The target was the UPF0235 protein COA65_09540 from Alphaproteobacteria.

Target sequence: MAKGHPFSERAGVTGVTYVAVHVTPKASRTRIEGLRTDAKGETALKIAVTAAPDQGKANAAMCRLLAREWGLAKRQITIVQGAKARRKLLRLSDNRNALAQRLEAWLKTHHG

Starting minibinder sequence: MSLENARFIVHPFGKKGDYLLFVWAPNGDLFLVLVRAPSEEEAKAKARRYLRKEGEEILEEEAQ

Structure prediction before any mutation:
């Protein structure tokens, strides 16, 4: 069912990208580790960072990692939910087709 | 959010049975959906269920 928003130009021009992540601080390495499923069956991109559990430090390390891996500036990565939780929803501001192309290349180098 | 015309691309991701899906919503947004499933068809089904629930919530909050 559609929400009761007015008929406005609500950002139909810009495509953004959403991804849920789970950040584990104080890991032995900073890297993207694959898929994580929680006890409720919800999935996320599993990210390990060596940074301390201080949410600001771990968040910065996570953003720095994704910016490097996916060819984004750090300002293009926004935590829109869960800034103080391990599971976070991220919004990535970039041309969505360009990002998808980068992610396809990234996938070729980071899994079987 | 209607997924009737959504485009899906399914990518294997790490372990067998793990997938990363690119899903383009009708409004042009891209959702990266991670699923564990026994097949690509089941992965698509799980992604649709996730986005029907979570995608509407995400878009609702972004409109505030």
């Amino acid at each position: 069912m559609a929400k009761g928003h007015p008929f406005s130009e609500r950002a139909g021009v810009t495509g953004v990208t959403y991804v849920a992540v789970h950040v584990t601080p104080k890991a032995s390495r900073t890297r993207i580790e694959g898929l994580r499923t929680d006890a409720k069956g919800e999935t996320a991109l599993k990210i390990a960072v060596t940074a301390a559990p201080d949410q600001g430090k771990a968040n910065a390390a996570m953003c720095r990692l994704l910016a490097r891996e996916w060819g984004l500036a750090k300002r293009q990565i926004t935590i829109v939910q869960g800034a103080k939780a391990r599971r976070k929803l991220l919004r990535l501001s970039d041309n969505r087709n360009a990002l998808a192309q980068r992610l396809e290349a990234w996938l070729k180098t980071h899994h079987g | 959010m209607s997924l009737e015309n959504a485009r899906f691309i399914v990518h294997p991701f790490g372990k067998k049975g793990d997938y990363l899906l690119f899903v383009w919503a009708p409004n042009g947004d891209l959702f990266l959906v991670l699923v564990r499933a026994p097949s690509e068809e089941e992965a698509k089904a799980k992604a649709r269920r996730y986005l029907r629930k979570e995608g509407e919530e995400i878009l609702e909050e972004e409109a505030q």

Every structure and outcome here is a computed prediction, and nothing was measured.

The first trial applied L30I/F31I/E54A to the starting binder, the initial reference. Binder strand residue L30 formed backbone hydrogen bonds with target V16 and Y18, while F31 rested on target Y18. In the binder's helix, E54 lay near the like-charged target E42. Predicted affinity decreased sharply, and no reliable binding mode emerged. Any relief of charge repulsion may have been outweighed by a poorer fit along the strand.

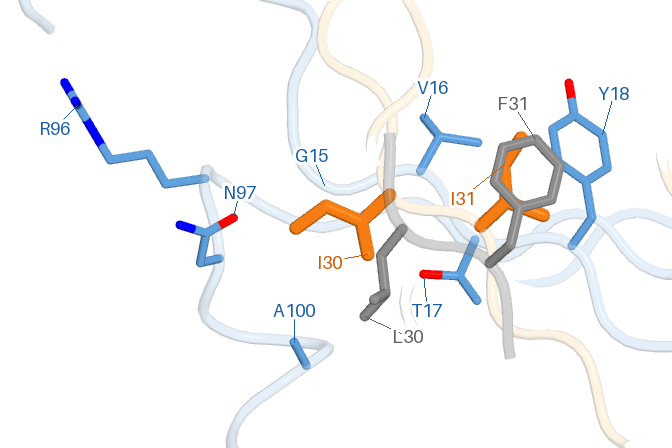
L30I and F31I are shown near target V16, T17 and Y18, with old side chains gray, new ones orange and target residues blue. The close-ups each come from a single predicted structure, whose polar contacts are dashed; some don't hold up in repeat predictions, and the text doesn't count them.

Trial 2 made D29S/L59H/E61K. Binder D29 hydrogen-bonded to the backbone of target V16 and touched Y18; in the helix, E61 hydrogen-bonded to target Q81, and L59 had no consistent partner. The set was computed to be highly unfavorable. The binder could not be placed with confidence, leaving the cause unresolved.

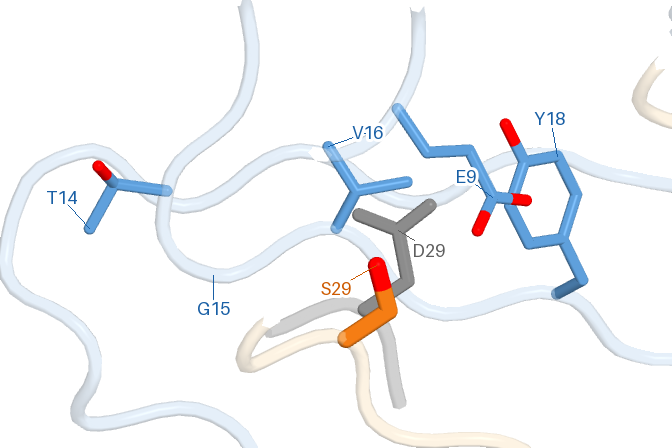
D29S is shown beside target V16 and Y18.

In trial 3, P12H/F31N replaced a proline that grazed target L107 and the ring resting on target Y18. A large predicted loss followed, with no dependable model of the complex. Asparagine may have been a poor substitute for aromatic packing, although the proline mutation could also have been responsible.

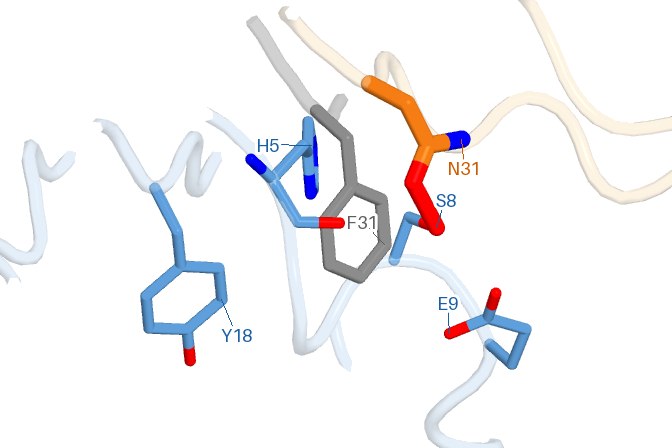
F31N is shown with target H5, E9 and Y18.

Trial 4 combined V35I/I58T/E62L. Binder V35 brushed target L35 and T43, I58 lay against target Y18 and L89, and E62 touched target Y18 and formed a salt bridge with R91. The mutations were predicted to weaken binding greatly. New contacts were uncertain, but threonine offers less nonpolar surface and leucine cannot form a salt bridge, so either could have loosened the helix's hold.

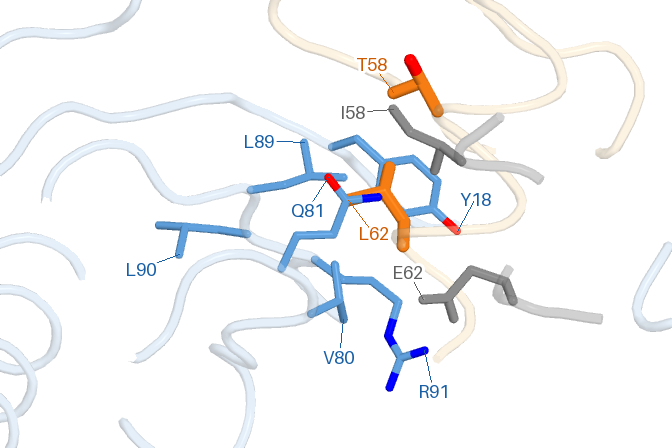
E62L and I58T are overlaid on the earlier pose near target Y18, L89 and R91.

Trial 5, D29S/I58M, altered two binder residues that both touched target Y18. Predicted affinity fell steeply, and the placement was unreliable. Disturbed packing around that tyrosine was a possible cause, though the two mutations could not be separated.

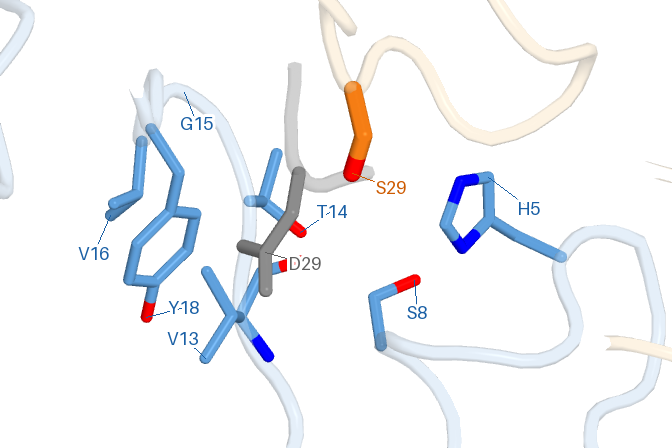
D29S is shown among target G15, V16 and Y18.

Trial 6 introduced G14S/L30V. Binder loop residue G14 lightly contacted target H111, and L30 leaned on target T17 alongside its backbone bonds. The pair was computed to be strongly unfavorable and gave no trustworthy complex. Valine, like the earlier isoleucine, branches close to the backbone and may have fitted position 30 less well than leucine.

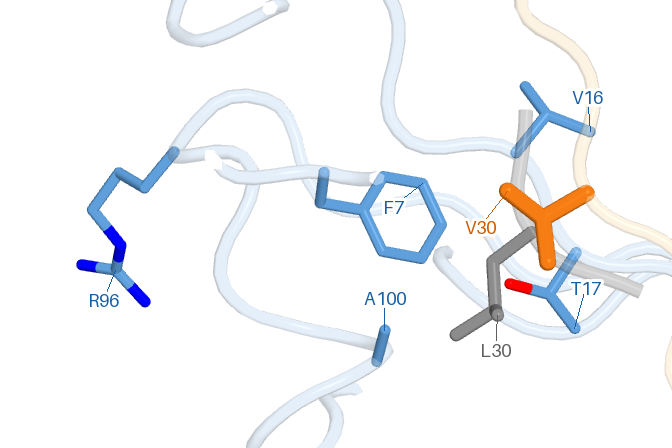
L30V is shown near target V16, T17 and A100.

In trial 7, L30E/L34M changed the same leucine along with binder L34, which nestled against target L35, A44 and L45. The result was a large predicted loss without a clear binding mode. A charge at position 30 may have been costly, since partly burying a carboxylate strips away its water.

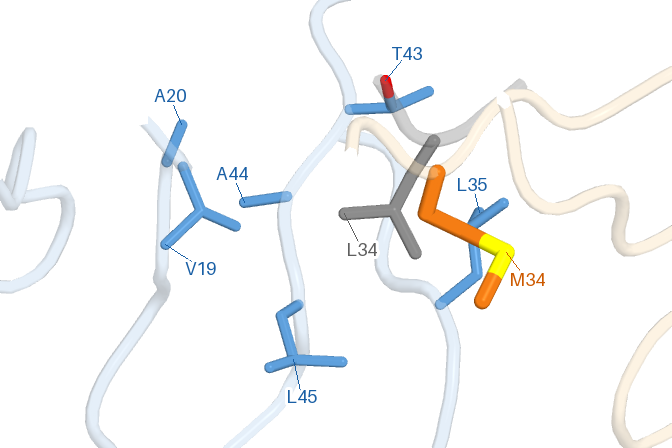
L34M is superimposed on the earlier pose beside target L35, A44 and L45.

Trial 8 made D18E/D29S/E61P, at binder positions that contacted target L35, V16 and Q81, respectively. It was predicted to weaken binding severely, and no new contacts could be assigned. Proline could have disrupted the helix. D29S had now appeared in three losses, but never alone.

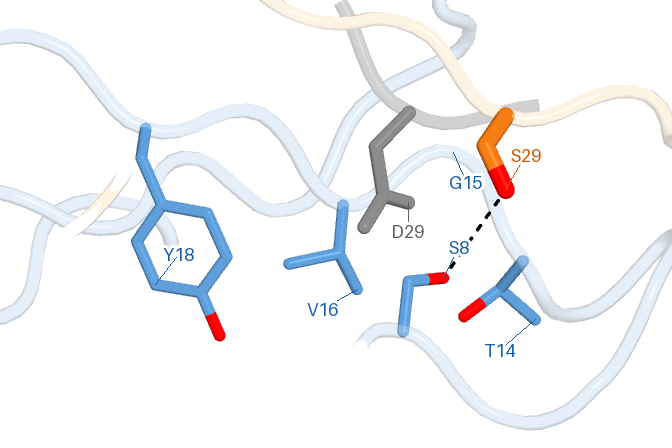
D29S is shown with target T14, V16 and Y18.

Trial 9, F31D/L34A, removed the ring on target Y18 and shortened the side chain facing target L35, A44 and L45. Predicted affinity dropped markedly, leaving the binder's position uncertain. As with asparagine, a small polar residue at position 31 probably made a poor partner for the tyrosine.

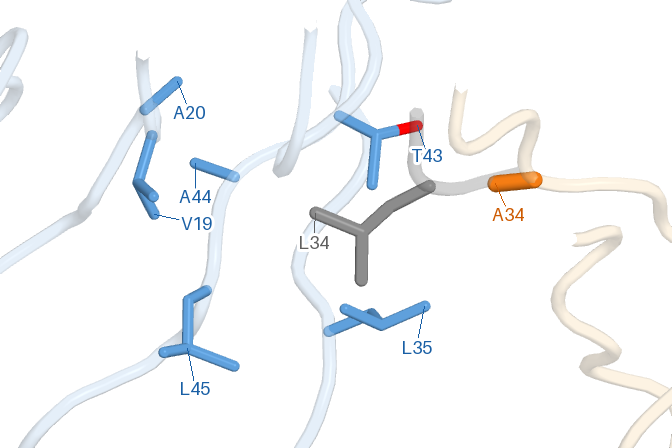
L34A is shown facing target L35, A44 and L45.

Trial 10, G14K/L34A, paired the same shortening with replacement of the glycine near target H111. This was predicted to strengthen binding, and the variant became the reference. K14 lay against target E33 and G34, while A34 fitted against target L35, T43 and A44. Binder R36 gained a hydrogen bond to the backbone of target L35, though binder G28 lost one to target R96. Lysine may have suited the acidic neighborhood, and alanine may have let the strand settle differently. Since L34A was tolerated here, F31D became the likelier cause of the preceding loss.

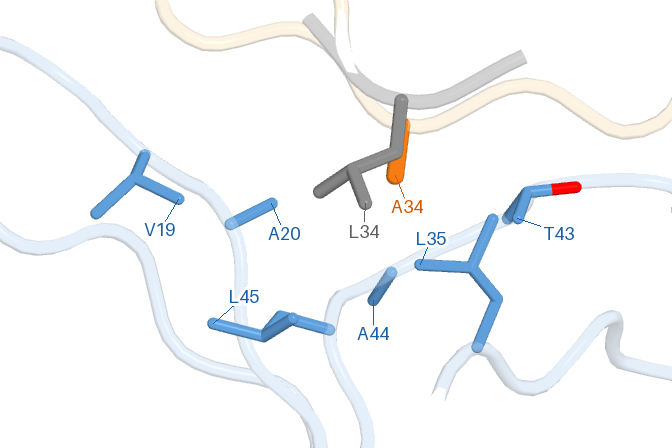
L34A is shown beside target L35, T43 and A44.

Trial 11 added L32Y/V35I/R36Q. Binder L32 paired its backbone with target Y18 and touched V19, V35 skimmed target L35 and T43, and R36 hydrogen-bonded to target L35 and T37. The combination was computed to be very unfavorable, with no credible bound arrangement. Tyrosine may have crowded the paired strands, or the shorter glutamine may have missed arginine's partners.

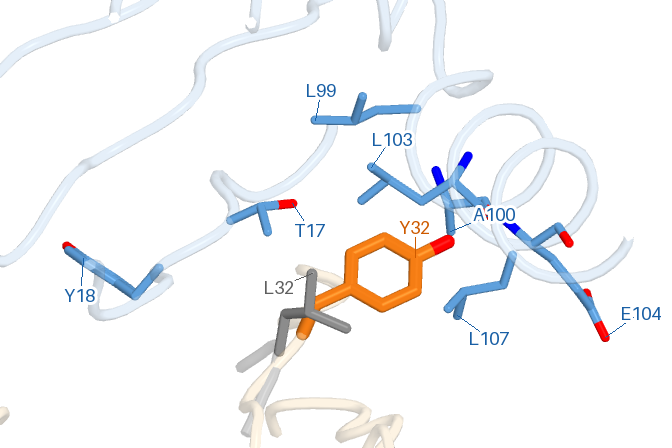
L32Y is overlaid on the earlier pose near target T17, Y18 and L103.

Trial 12 made R7E/H11Y/V35A. Binder R7 had no lasting contact, H11 touched target L107, and V35 only skimmed the surface. Predicted affinity increased, and all three mutations were carried forward. Y11 hydrogen-bonded to target E104 and lay along E104, L107 and K108 of the target helix, while E7 and A35 made only glancing contacts. Binder I9, F22 and W24 also gained packing against target F7. Tyrosine's larger ring and hydroxyl offered a plausible explanation, although its contribution was not isolated.

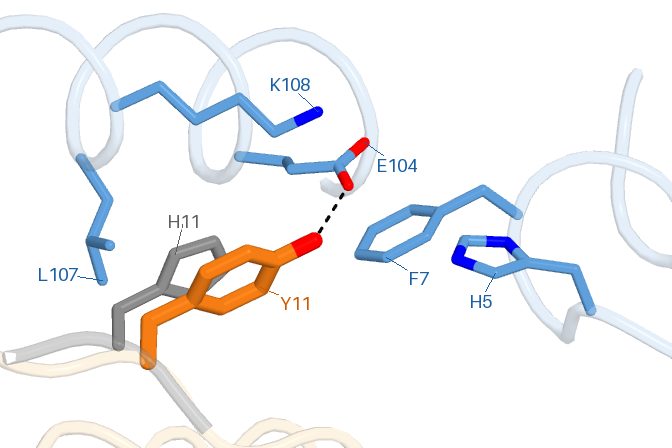
H11Y is shown against target E104, L107 and K108.

In trial 13, D18Q/F22L changed an aspartate touching target L35 and a ring lying among target F7, L103, E104 and L107. The predicted loss was large. Q18 kept its contact, and L22 still met the helix but no longer reached target F7. Binder I9 also lost that phenylalanine, and binder W24 lost target R10, suggesting that the ring at position 22 supported a wider patch.

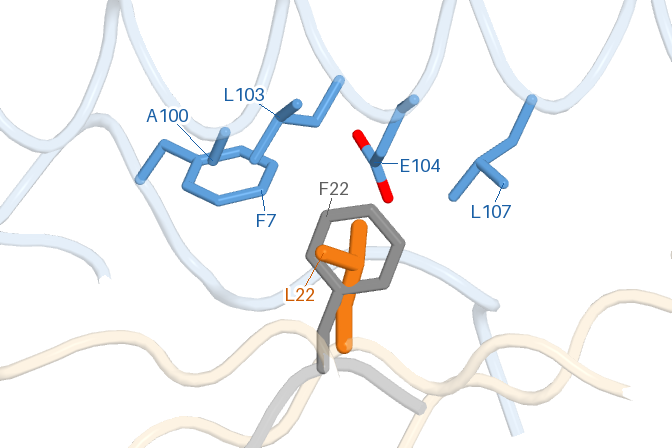
F22L is shown among target F7, L103, E104 and L107.

Trial 14 introduced D29Q/F31W/E62S. All three original residues touched target Y18, with D29 also bonding to target V16 and E62 to target R91. The set was predicted to weaken binding substantially. W31 reached target L89 as well as Y18, but Q29 lost the hydrogen bond, and S62 lost the salt bridge and scarcely met the tyrosine. The extra packing may not have repaid the missing charge pair.

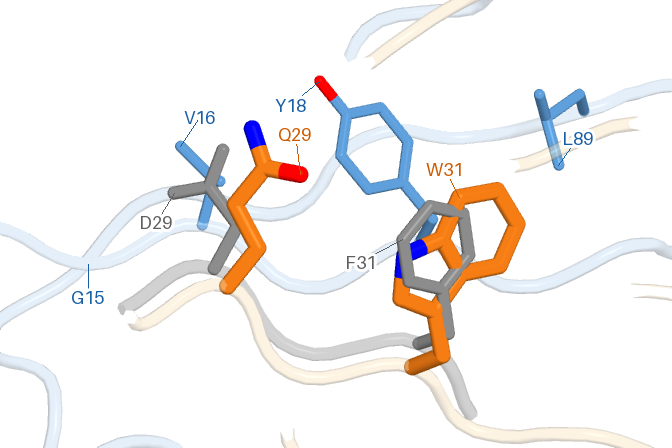
D29Q and F31W are shown with target V16, Y18 and L89.

Trial 15 combined A25Y/D29V/K53R. Binder A25 had no regular partner, D29 bonded to target V16 and touched Y18, and K53 formed a salt bridge with target E42. The result was a predicted gain, making this the reference. Y25 remained without a steady contact, V29 kept the tyrosine packing without the hydrogen bond, and R53 preserved the salt bridge. These contacts did not explain the gain, but they indicated that the D29 hydrogen bond was dispensable here.

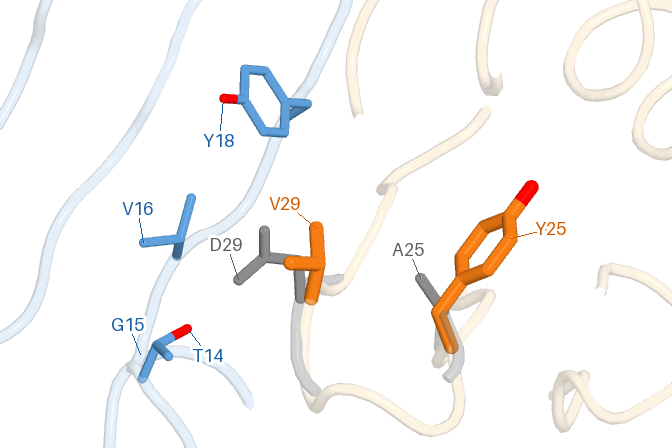
D29V and A25Y are shown with target T14, V16 and Y18.

Trial 16 made W24S/Y25W/A34N. Binder W24 lay against target F7, R10 and A100, Y25 had no stable contact, and A34 sat against target L35, T43 and A44. Predicted affinity decreased greatly, and the complex could not be modelled reliably. Likely causes were the removal of a broad ring at position 24 or the arrival of a polar amide at position 34.

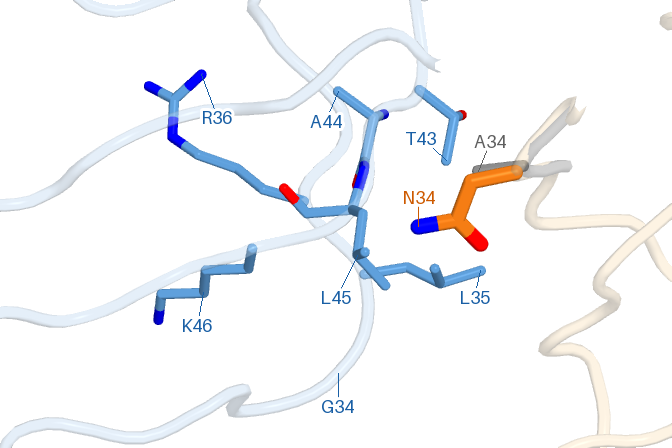
A34N is superimposed on the earlier pose near target L35, T43 and A44.

The best design came from trial 15 and carried R7E/H11Y/G14K/A25Y/D29V/L34A/V35A/K53R, a large predicted gain over the start.

Final sequence: MSLENAEFIVYPFKKKGDYLLFVWYPNGVLFLVAARAPSEEEAKAKARRYLRREGEEILEEEAQ

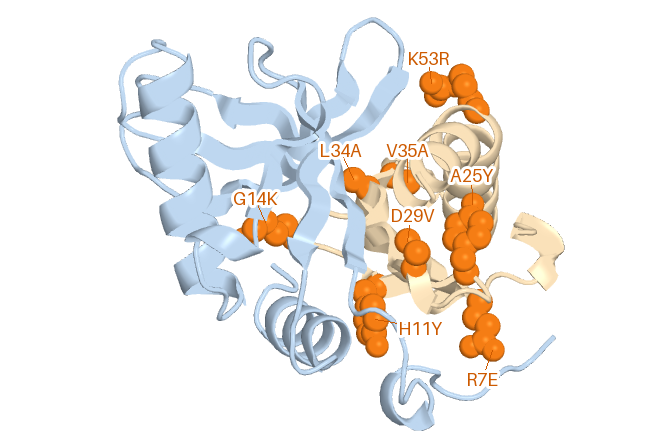
The final complex is shown with the target pale blue, the binder pale orange and side chains that differ from the start as orange spheres.

Overall, the predictions favored a binder strand whose L30 and L32 paired with the target backbone at V16 and Y18, with nonpolar binder V29, F31 and I58 around that tyrosine. They also favored aromatic binder residues at 11, 13, 22 and 24, which together with L20 covered target F7, L45 and the helix from A100 to K108. Near target E33 to L35, the preferred binder combination was lysine at 14 and a small alanine at 34, with R36 supplying a hydrogen bond. Binder E7, R53 and E62 completed the final model through salt bridges to target R10, E42 and R91, respectively.

The predictions disfavored sets that put isoleucine, valine or glutamate at binder position 30, placed small polar residues at 31, removed the rings at 22 or 24, or gave up the acid at 62. Because every mutation came with others, each of these preferences remained an inference.